Tuning a minibinder against a QdtA cupin domain protein

The target is a sugar 3,4-ketoisomerase QdtA cupin domain-containing protein from Thermodesulfobacteriota, and the sequence used here may be just one domain of it. Its binding site combines strands bearing many hydrophobic side chains with loops rich in acidic residues.

Target sequence: MNLRRIMITKKYADHNVLDSPYAREMREIINSNEYERAGVAIAVDMEQMDAHYHKTFDQIFFVLDGDLKFEFYDPQNGNTWTVESSLNDLVIVKEGIHHKVLRASEHNRLLVVSIPQYDPDDENPSDKI

The starting minibinder, 63 residues long: WFGGNMDKPETLERFYKMVMEHLREEGASEEQLRRYEEIYNNPDLTPKEKIKAIKELRAEDRQ

Co-folded model of the target and the binder:
């Protein structure tokens, strides 16, 4: 029987824990080998995150715990702005928009969804913010 | 997931600059800054090892 044809399930113990420069822990839940339409991860205790952007996918940030402050830059018009997000707040960062984490509470958890699936080769550093 | 291949020197450089900027904004002493500089300039460490050591030091400083 192949349950993956009709569903995928993941237990907490099955998360792929990755090193990250910008979080105490990065828990990859769904990756490109398992599902093609979206990537899903949780960042635990984000600190500052250097600015970057993606050319081929959007990212959803949903705050599971704590508070984060983001900065954004739109290359189409040159505007920058900030957003403060707390428990149950959502931000969707569209492809091409530069994003940075300016600061975060000591403890935080951020759900990150990439649509379409996360591409590790599509990481582009930004010098704009 | 967030723009960081920890094996690349450019990831370390960007991470280090970000950390030092924030430390200065937070009012870190020159002695505190020098502890981070010592790790960054250590020729015996790889970029990944430097990032991990700096993260550990920063966690210590925040307790």

All the structures and binding outcomes described here are computed, and none comes from an assay.

In the starting model, binder Trp1 and Phe2 lie against the target's strands, while the binder's first and third helices meet target loop residues such as Asp19, Pro21, Glu47 and Asp50. Each design below makes one or more substitutions in the working design, meaning the best binder sequence so far.

What does p.Val19Lys do in the binder's first helix?

Result: It is expected to enhance affinity. Valine has no lasting contact with the target, whereas the longer, positively charged lysine forms a salt bridge with target Glu47. Binder His22 and Arg58 also settle against Glu47, although binder Glu26 brings a like charge close to it. The new attraction probably outweighs that repulsion, and this becomes the working design.

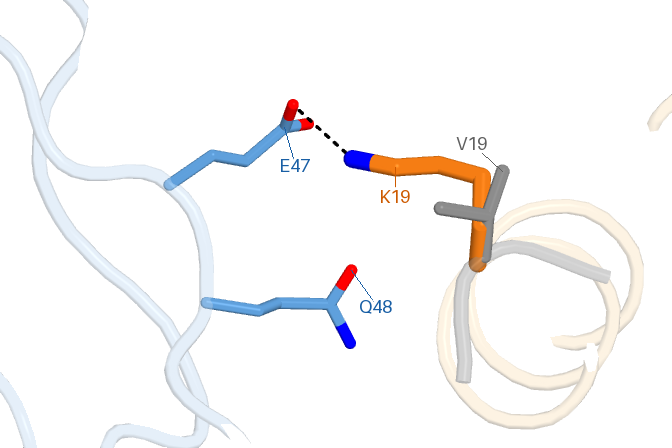
The p.Val19Lys substitution beside target Glu47 and Gln48, with the old side chain gray, the new one orange and target residues blue. Throughout, dashed lines are the polar contacts of just the one model drawn; the text follows the consensus of the predictions, so the two can differ.

How does p.Phe2Tyr/p.Arg14Lys/p.Arg58Gln fare?

Result: A large drop in affinity is expected, and the binder cannot be placed with confidence. In the working design, Phe2 nestles among target Met26, Met46, Phe61 and Val112, Arg14 forms salt bridges with target Asp50 and Asp127, and Arg58 pairs with target Glu47. The substitutions add a hydroxyl in greasy surroundings, shorten one positive side chain and neutralize another. Any of these could be responsible, and none is kept.

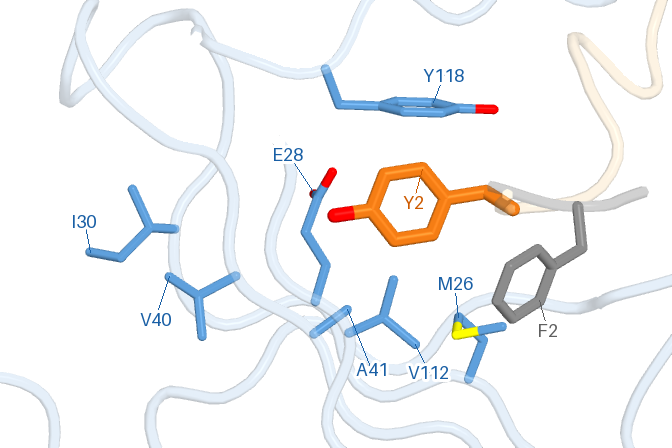
The p.Phe2Tyr substitution with target residues including Met26, Glu28, Val112 and Tyr118.

What happens with p.Arg14Ile on its own?

Result: This is expected to reduce affinity sharply, so the arginine stays. From the first helix, binder Arg14 supplements its salt bridges with hydrogen bonds to the backbone of target Ala51 and Ser126, and rests against Pro125. Isoleucine can supply none of the polar links, and no reliable pose emerges. The arginine appears to anchor this particular binding arrangement.

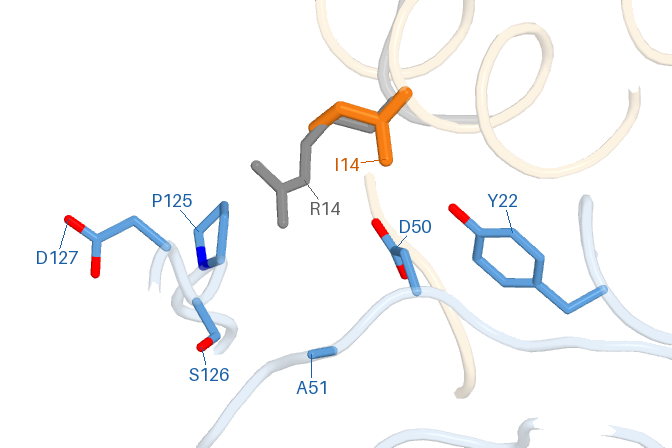
The p.Arg14Ile substitution near target Asp50, Ala51, Pro125, Ser126 and Asp127.

What about p.Lys48Glu in the third helix?

Result: Predicted affinity falls steeply, and the substitution is dropped. Binder Lys48 forms a salt bridge with target Asp19, so glutamate would put one negative charge opposite another. Repulsion in place of attraction is the likely cause, though the variant has no dependable pose in which to check it.

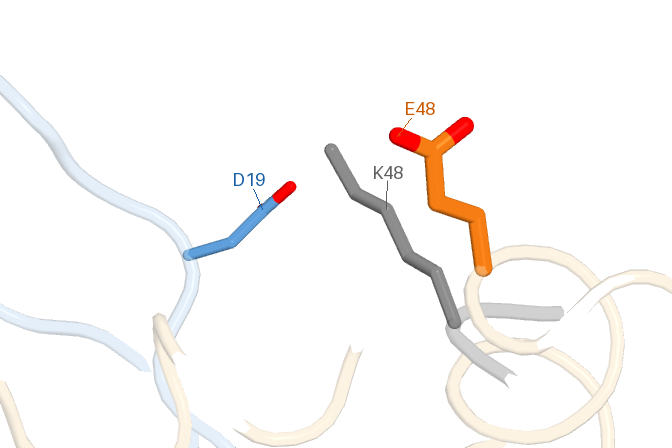
The p.Lys48Glu substitution beside target Asp19, with the variant laid onto the earlier design's pose.

What follows from p.Arg14Thr/p.Ile51Tyr?

Result: The pair is expected to reduce affinity greatly, leaving the binder's position uncertain. Threonine is too short and uncharged to reproduce arginine's links to target Asp50 and Asp127. In the third helix, binder Ile51 sits against target Pro21, where a bulky tyrosine might crowd the interface. The two effects cannot be separated, and both substitutions are discarded.

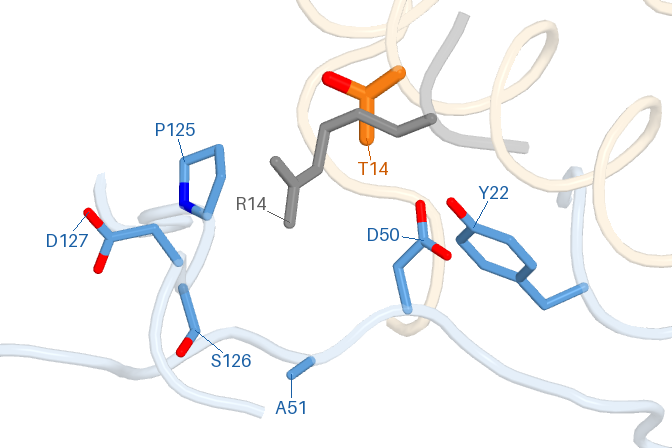
The p.Arg14Thr substitution with target residues including Asp50, Pro125 and Asp127.

Does p.Asp44Asn, in a binder loop, make a difference?

Result: Affinity is expected to stay about the same. Neither aspartate nor its neutral counterpart, asparagine, keeps up any contact with the target, which probably explains why removing the charge matters so little. The working design retains Asp44.

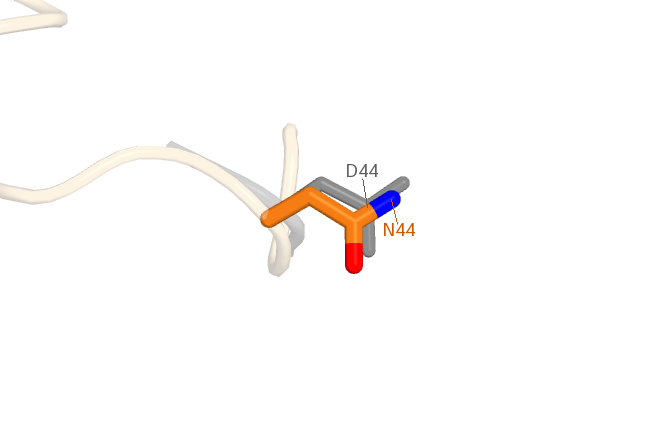
The p.Asp44Asn substitution, with no target residue near enough to draw.

What is the effect of p.Lys19Arg/p.Lys55Glu?

Result: Much weaker binding is predicted, with no trustworthy pose, and both lysines stay. Binder Lys55, in the third helix, lies along target Pro21 and hydrogen-bonds to the backbone of Ser20 and Ala23. Glutamate cannot donate those bonds and adds negative charge near an acidic surface. Arginine at binder position 19 could in principle still pair with target Glu47, but it is not tested alone and may share the blame.

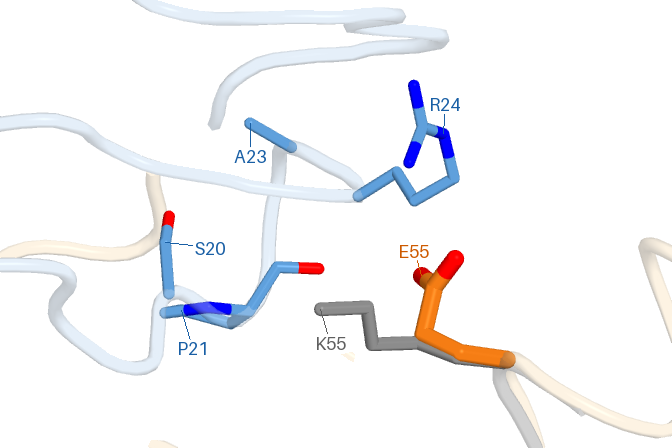
The p.Lys55Glu substitution near target Ser20, Pro21, Ala23 and Arg24, laid onto the earlier design's pose.

How does the binder respond to p.Arg14Gln/p.Lys19His/p.Lys55Arg?

Result: This set is expected to reduce affinity severely and is not adopted. Glutamine and a mostly neutral histidine would give up the salt bridges to target Asp50, Asp127 and Glu47. Arginine preserves the charge at binder position 55 but presents a broader tip to the target backbone. Lost charge pairing is a plausible explanation, although the modelled complex is too uncertain to confirm it.

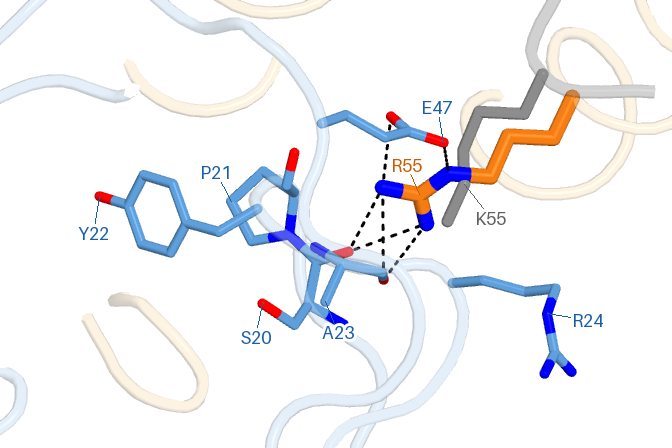
The p.Lys55Arg substitution with target Ser20 through Arg24 and Glu47.

Where does p.Lys19Gln/p.Lys55Met lead?

Result: Expected affinity is far lower, and no convincing pose is found. Both replacements are flexible but neutral. Glutamine cannot form a salt bridge with target Glu47, and methionine might cover target Pro21 but cannot donate hydrogen bonds to the nearby backbone. This suggests that at least one of the lysine tips matters, and both are retained.

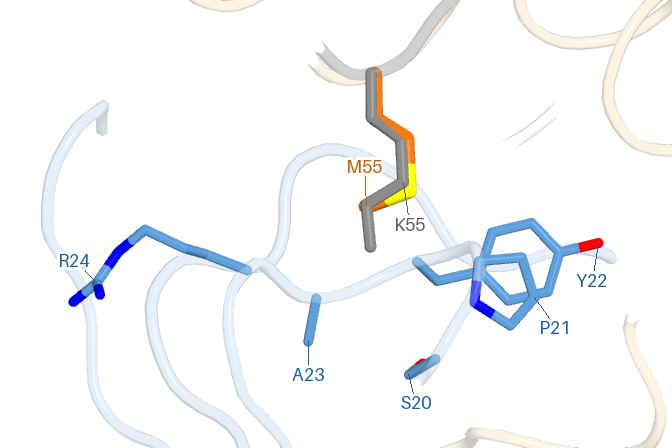
The p.Lys55Met substitution near target Ser20 through Arg24, laid onto the earlier design's pose.

What comes of p.Arg14Ile/p.Glu25Ile/p.Arg62Lys?

Result: Together these are expected to enhance affinity, and all three enter the working design. The binder shifts on the target. Its Ile14 rests against target Glu123, replacing the arginine's polar network. Further along the first helix, where Glu25 has no stable contact, Ile25 lies against target Asp127, Lys128 and Ile129. Binder position 62 trades a salt bridge with target Glu47 for a hydrogen bond to Gln48.

The shift reaches other residues too. Binder Thr11 meets target Pro21, binder Met18 moves from target Gln48 and Met49 toward His52 and Pro125, and binder Trp1 loses its hydrogen bond to target Glu28. Since p.Arg14Ile alone is predicted to be very damaging, its companions apparently support an arrangement that no longer needs the arginine. Replacing an acid with a hydrophobic side chain near target Asp127 could help, but neither companion is tested separately.

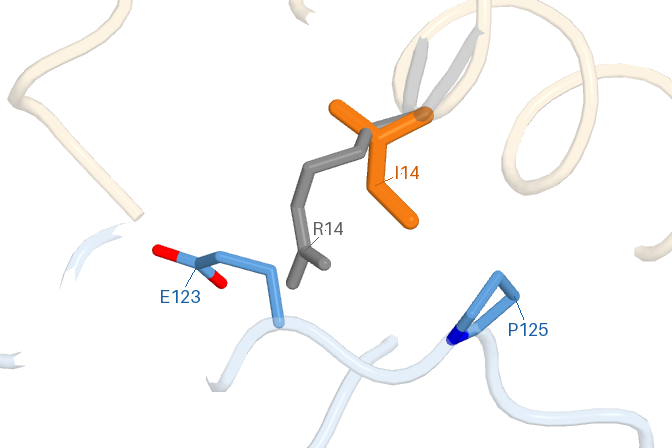
The p.Arg14Ile substitution near target Glu123 and Pro125, with the old binder laid onto the new pose.

What does p.Glu56Ala/p.Arg58Asn do in the third helix?

Result: A gain in affinity is expected, and both substitutions are carried forward. In the shifted pose, neither position holds a contact with the target before or after the change. Elsewhere, binder Phe2 gains packing against target Gly39, Ala41 and Tyr118. That may contribute, but the contacts do not explain how these substitutions bring it about.

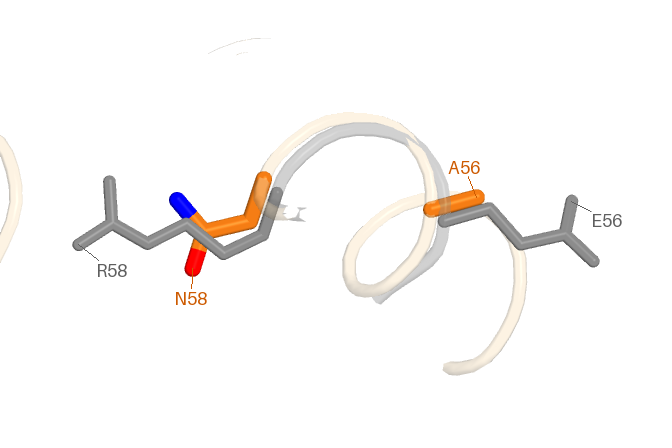
The p.Glu56Ala/p.Arg58Asn substitutions, with no target residue near enough to draw.

How does p.Phe2Leu/p.Lys17Tyr/p.Glu21Gly compare?

Result: It is expected to reduce affinity markedly and is set aside. Binder Phe2 covers target Gly39, Val40, Ala41, Val112 and Tyr118, whereas leucine moves to target Pro21 and Tyr22, its backbone hydrogen-bonding to Ser20. Binder Tyr17 rests on target Pro125, which the lysine only grazes, and binder position 21 remains marginal. Binder Met6 also loses a backbone hydrogen bond to target Asp19. Leaving the strands may be costly, and glycine may loosen the first helix.

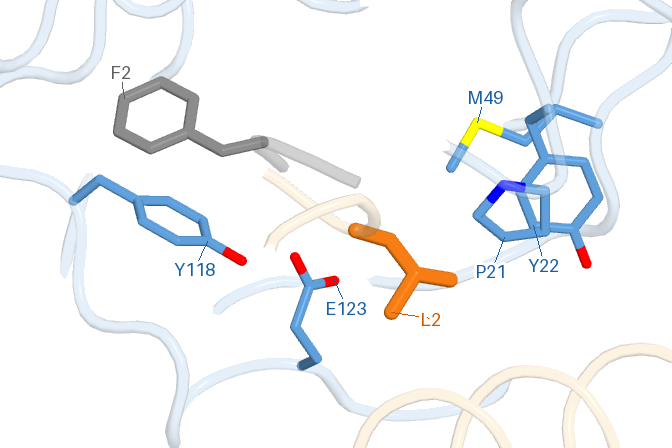
The p.Phe2Leu substitution with target residues including Pro21, Tyr22 and Tyr118, with the old binder laid onto the new pose.

What happens when p.Thr11Ser removes a methyl group from the first helix?

Result: The change is expected to reduce affinity, so threonine remains. Binder Thr11 touches target Pro21, and serine fails to maintain that contact. Binder Phe2 also loses target Gly39, Ala41 and Tyr118, while binder Trp1 picks up Ala41. The methyl group probably helps seat the helix against the proline ring.

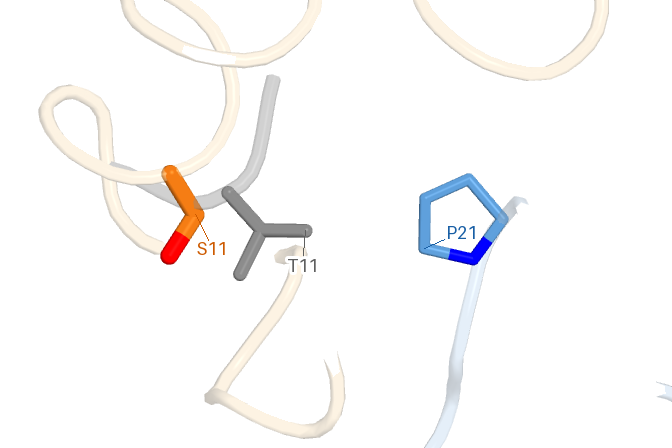
The p.Thr11Ser substitution beside target Pro21.

What about p.Met18Ala/p.His22Phe in the same helix?

Result: A large loss of affinity is predicted, and neither is kept. Binder Met18 spans target Met49, Asp50, His52 and Pro125, but alanine reaches only Asp50. Binder His22 lies against target Asp50, whereas phenylalanine meets Gln48 and Lys100. The pose moves, with binder Trp1 gaining strand contacts as Phe2 loses some. Removing methionine's reach may leave a gap, though the new ring could also drive the rearrangement.

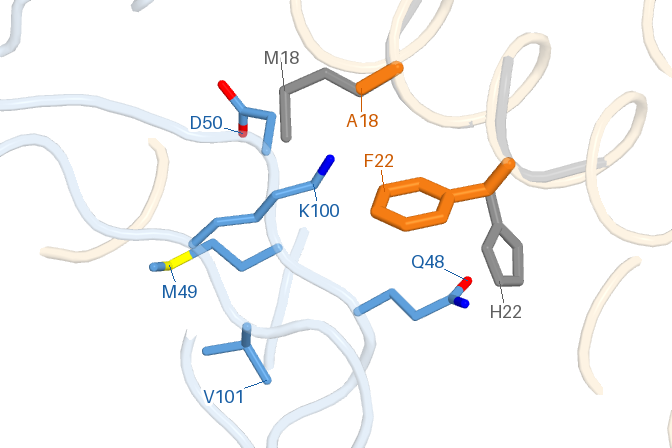
The p.Met18Ala/p.His22Phe substitutions near target Gln48, Met49, Asp50 and Lys100, with the old binder laid onto the new pose.

What if p.Ile14Arg/p.Lys19Val restores two starting residues?

Result: This is expected to reduce affinity drastically, and the working design stands. In that design, Ile14 contacts target Glu123, and Lys19 now forms its salt bridge with target Asp50. Valine would break the bridge, and arginine may not suit the shifted arrangement. With no credible pose for the variant, both remain inferences.

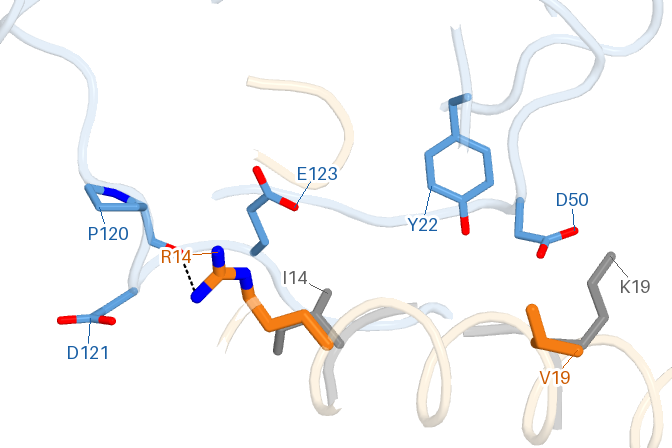
The p.Ile14Arg/p.Lys19Val substitutions with target residues including Tyr22, Asp50 and Glu123.

How does p.Asn5Ala/p.Met18Arg/p.Lys19Val turn out?

Result: Predicted affinity drops heavily, the binder's placement is unresolved, and the set is rejected. Binder Asn5, in a loop, only brushes target Asp19. The other substitutions put a charge where methionine fits against target Met49, His52 and Pro125, and remove the salt bridge to Asp50. These seem the likelier causes, but none is isolated.

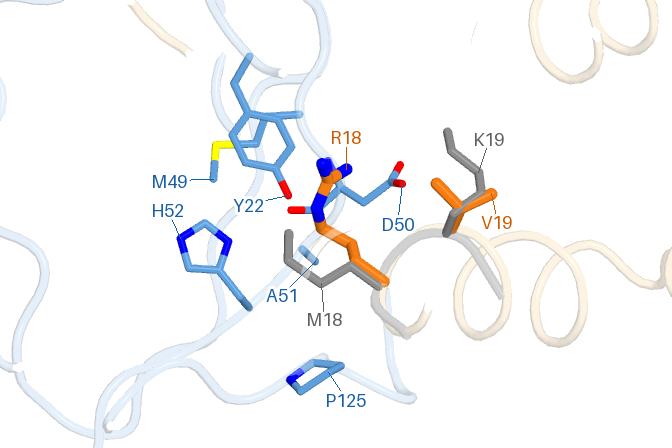
The p.Met18Arg/p.Lys19Val substitutions near target Met49, Asp50, His52 and Pro125, laid onto the earlier design's pose.

The best design overall carries p.Arg14Ile/p.Val19Lys/p.Glu25Ile/p.Glu56Ala/p.Arg58Asn/p.Arg62Lys. Its interface is modelled with confidence, and the combined substitutions are expected to enhance affinity greatly over the start.

Final sequence: WFGGNMDKPETLEIFYKMKMEHLRIEGASEEQLRRYEEIYNNPDLTPKEKIKAIKALNAEDKQ

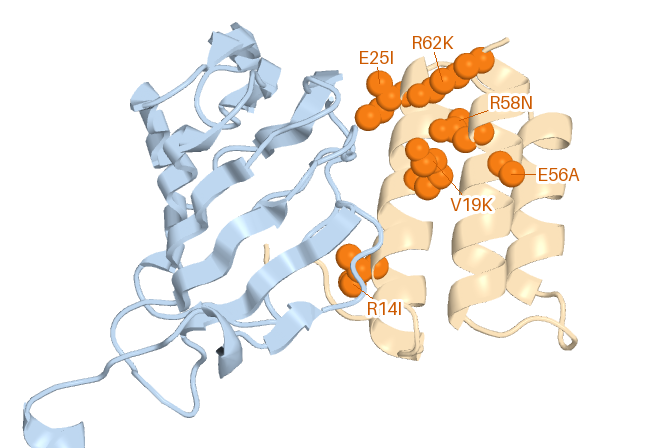
The whole final complex, with the target pale blue, the binder pale orange and side chains that differ from the start as orange spheres.

For this target, the predictions favor an aromatic pair at the binder's tip: Trp1 against target Met46, Met49, His52 and Phe61, and Phe2 against target Gly39 through Ala41, Val112 and Tyr118. They also favor nonpolar cover for target Pro21, supplied by binder Met6, Thr11, Phe15 and Ile51, and a long hydrophobic side chain at binder position 18. Isoleucine at binder position 14 is favored only in the company of Ile25 and Lys62, while the original pose prefers arginine.

Around that packing, the favored design places binder Lys19 at target Asp50, Lys48 at target Asp19, and Lys55 at target Glu47 and the Pro21 backbone. The predictions argue against reversing the charge of binder Lys48 or trimming Thr11. Less directly, because the evidence comes from combined substitutions, they also discourage replacing binder Phe2, Met18, Lys19 or Lys55.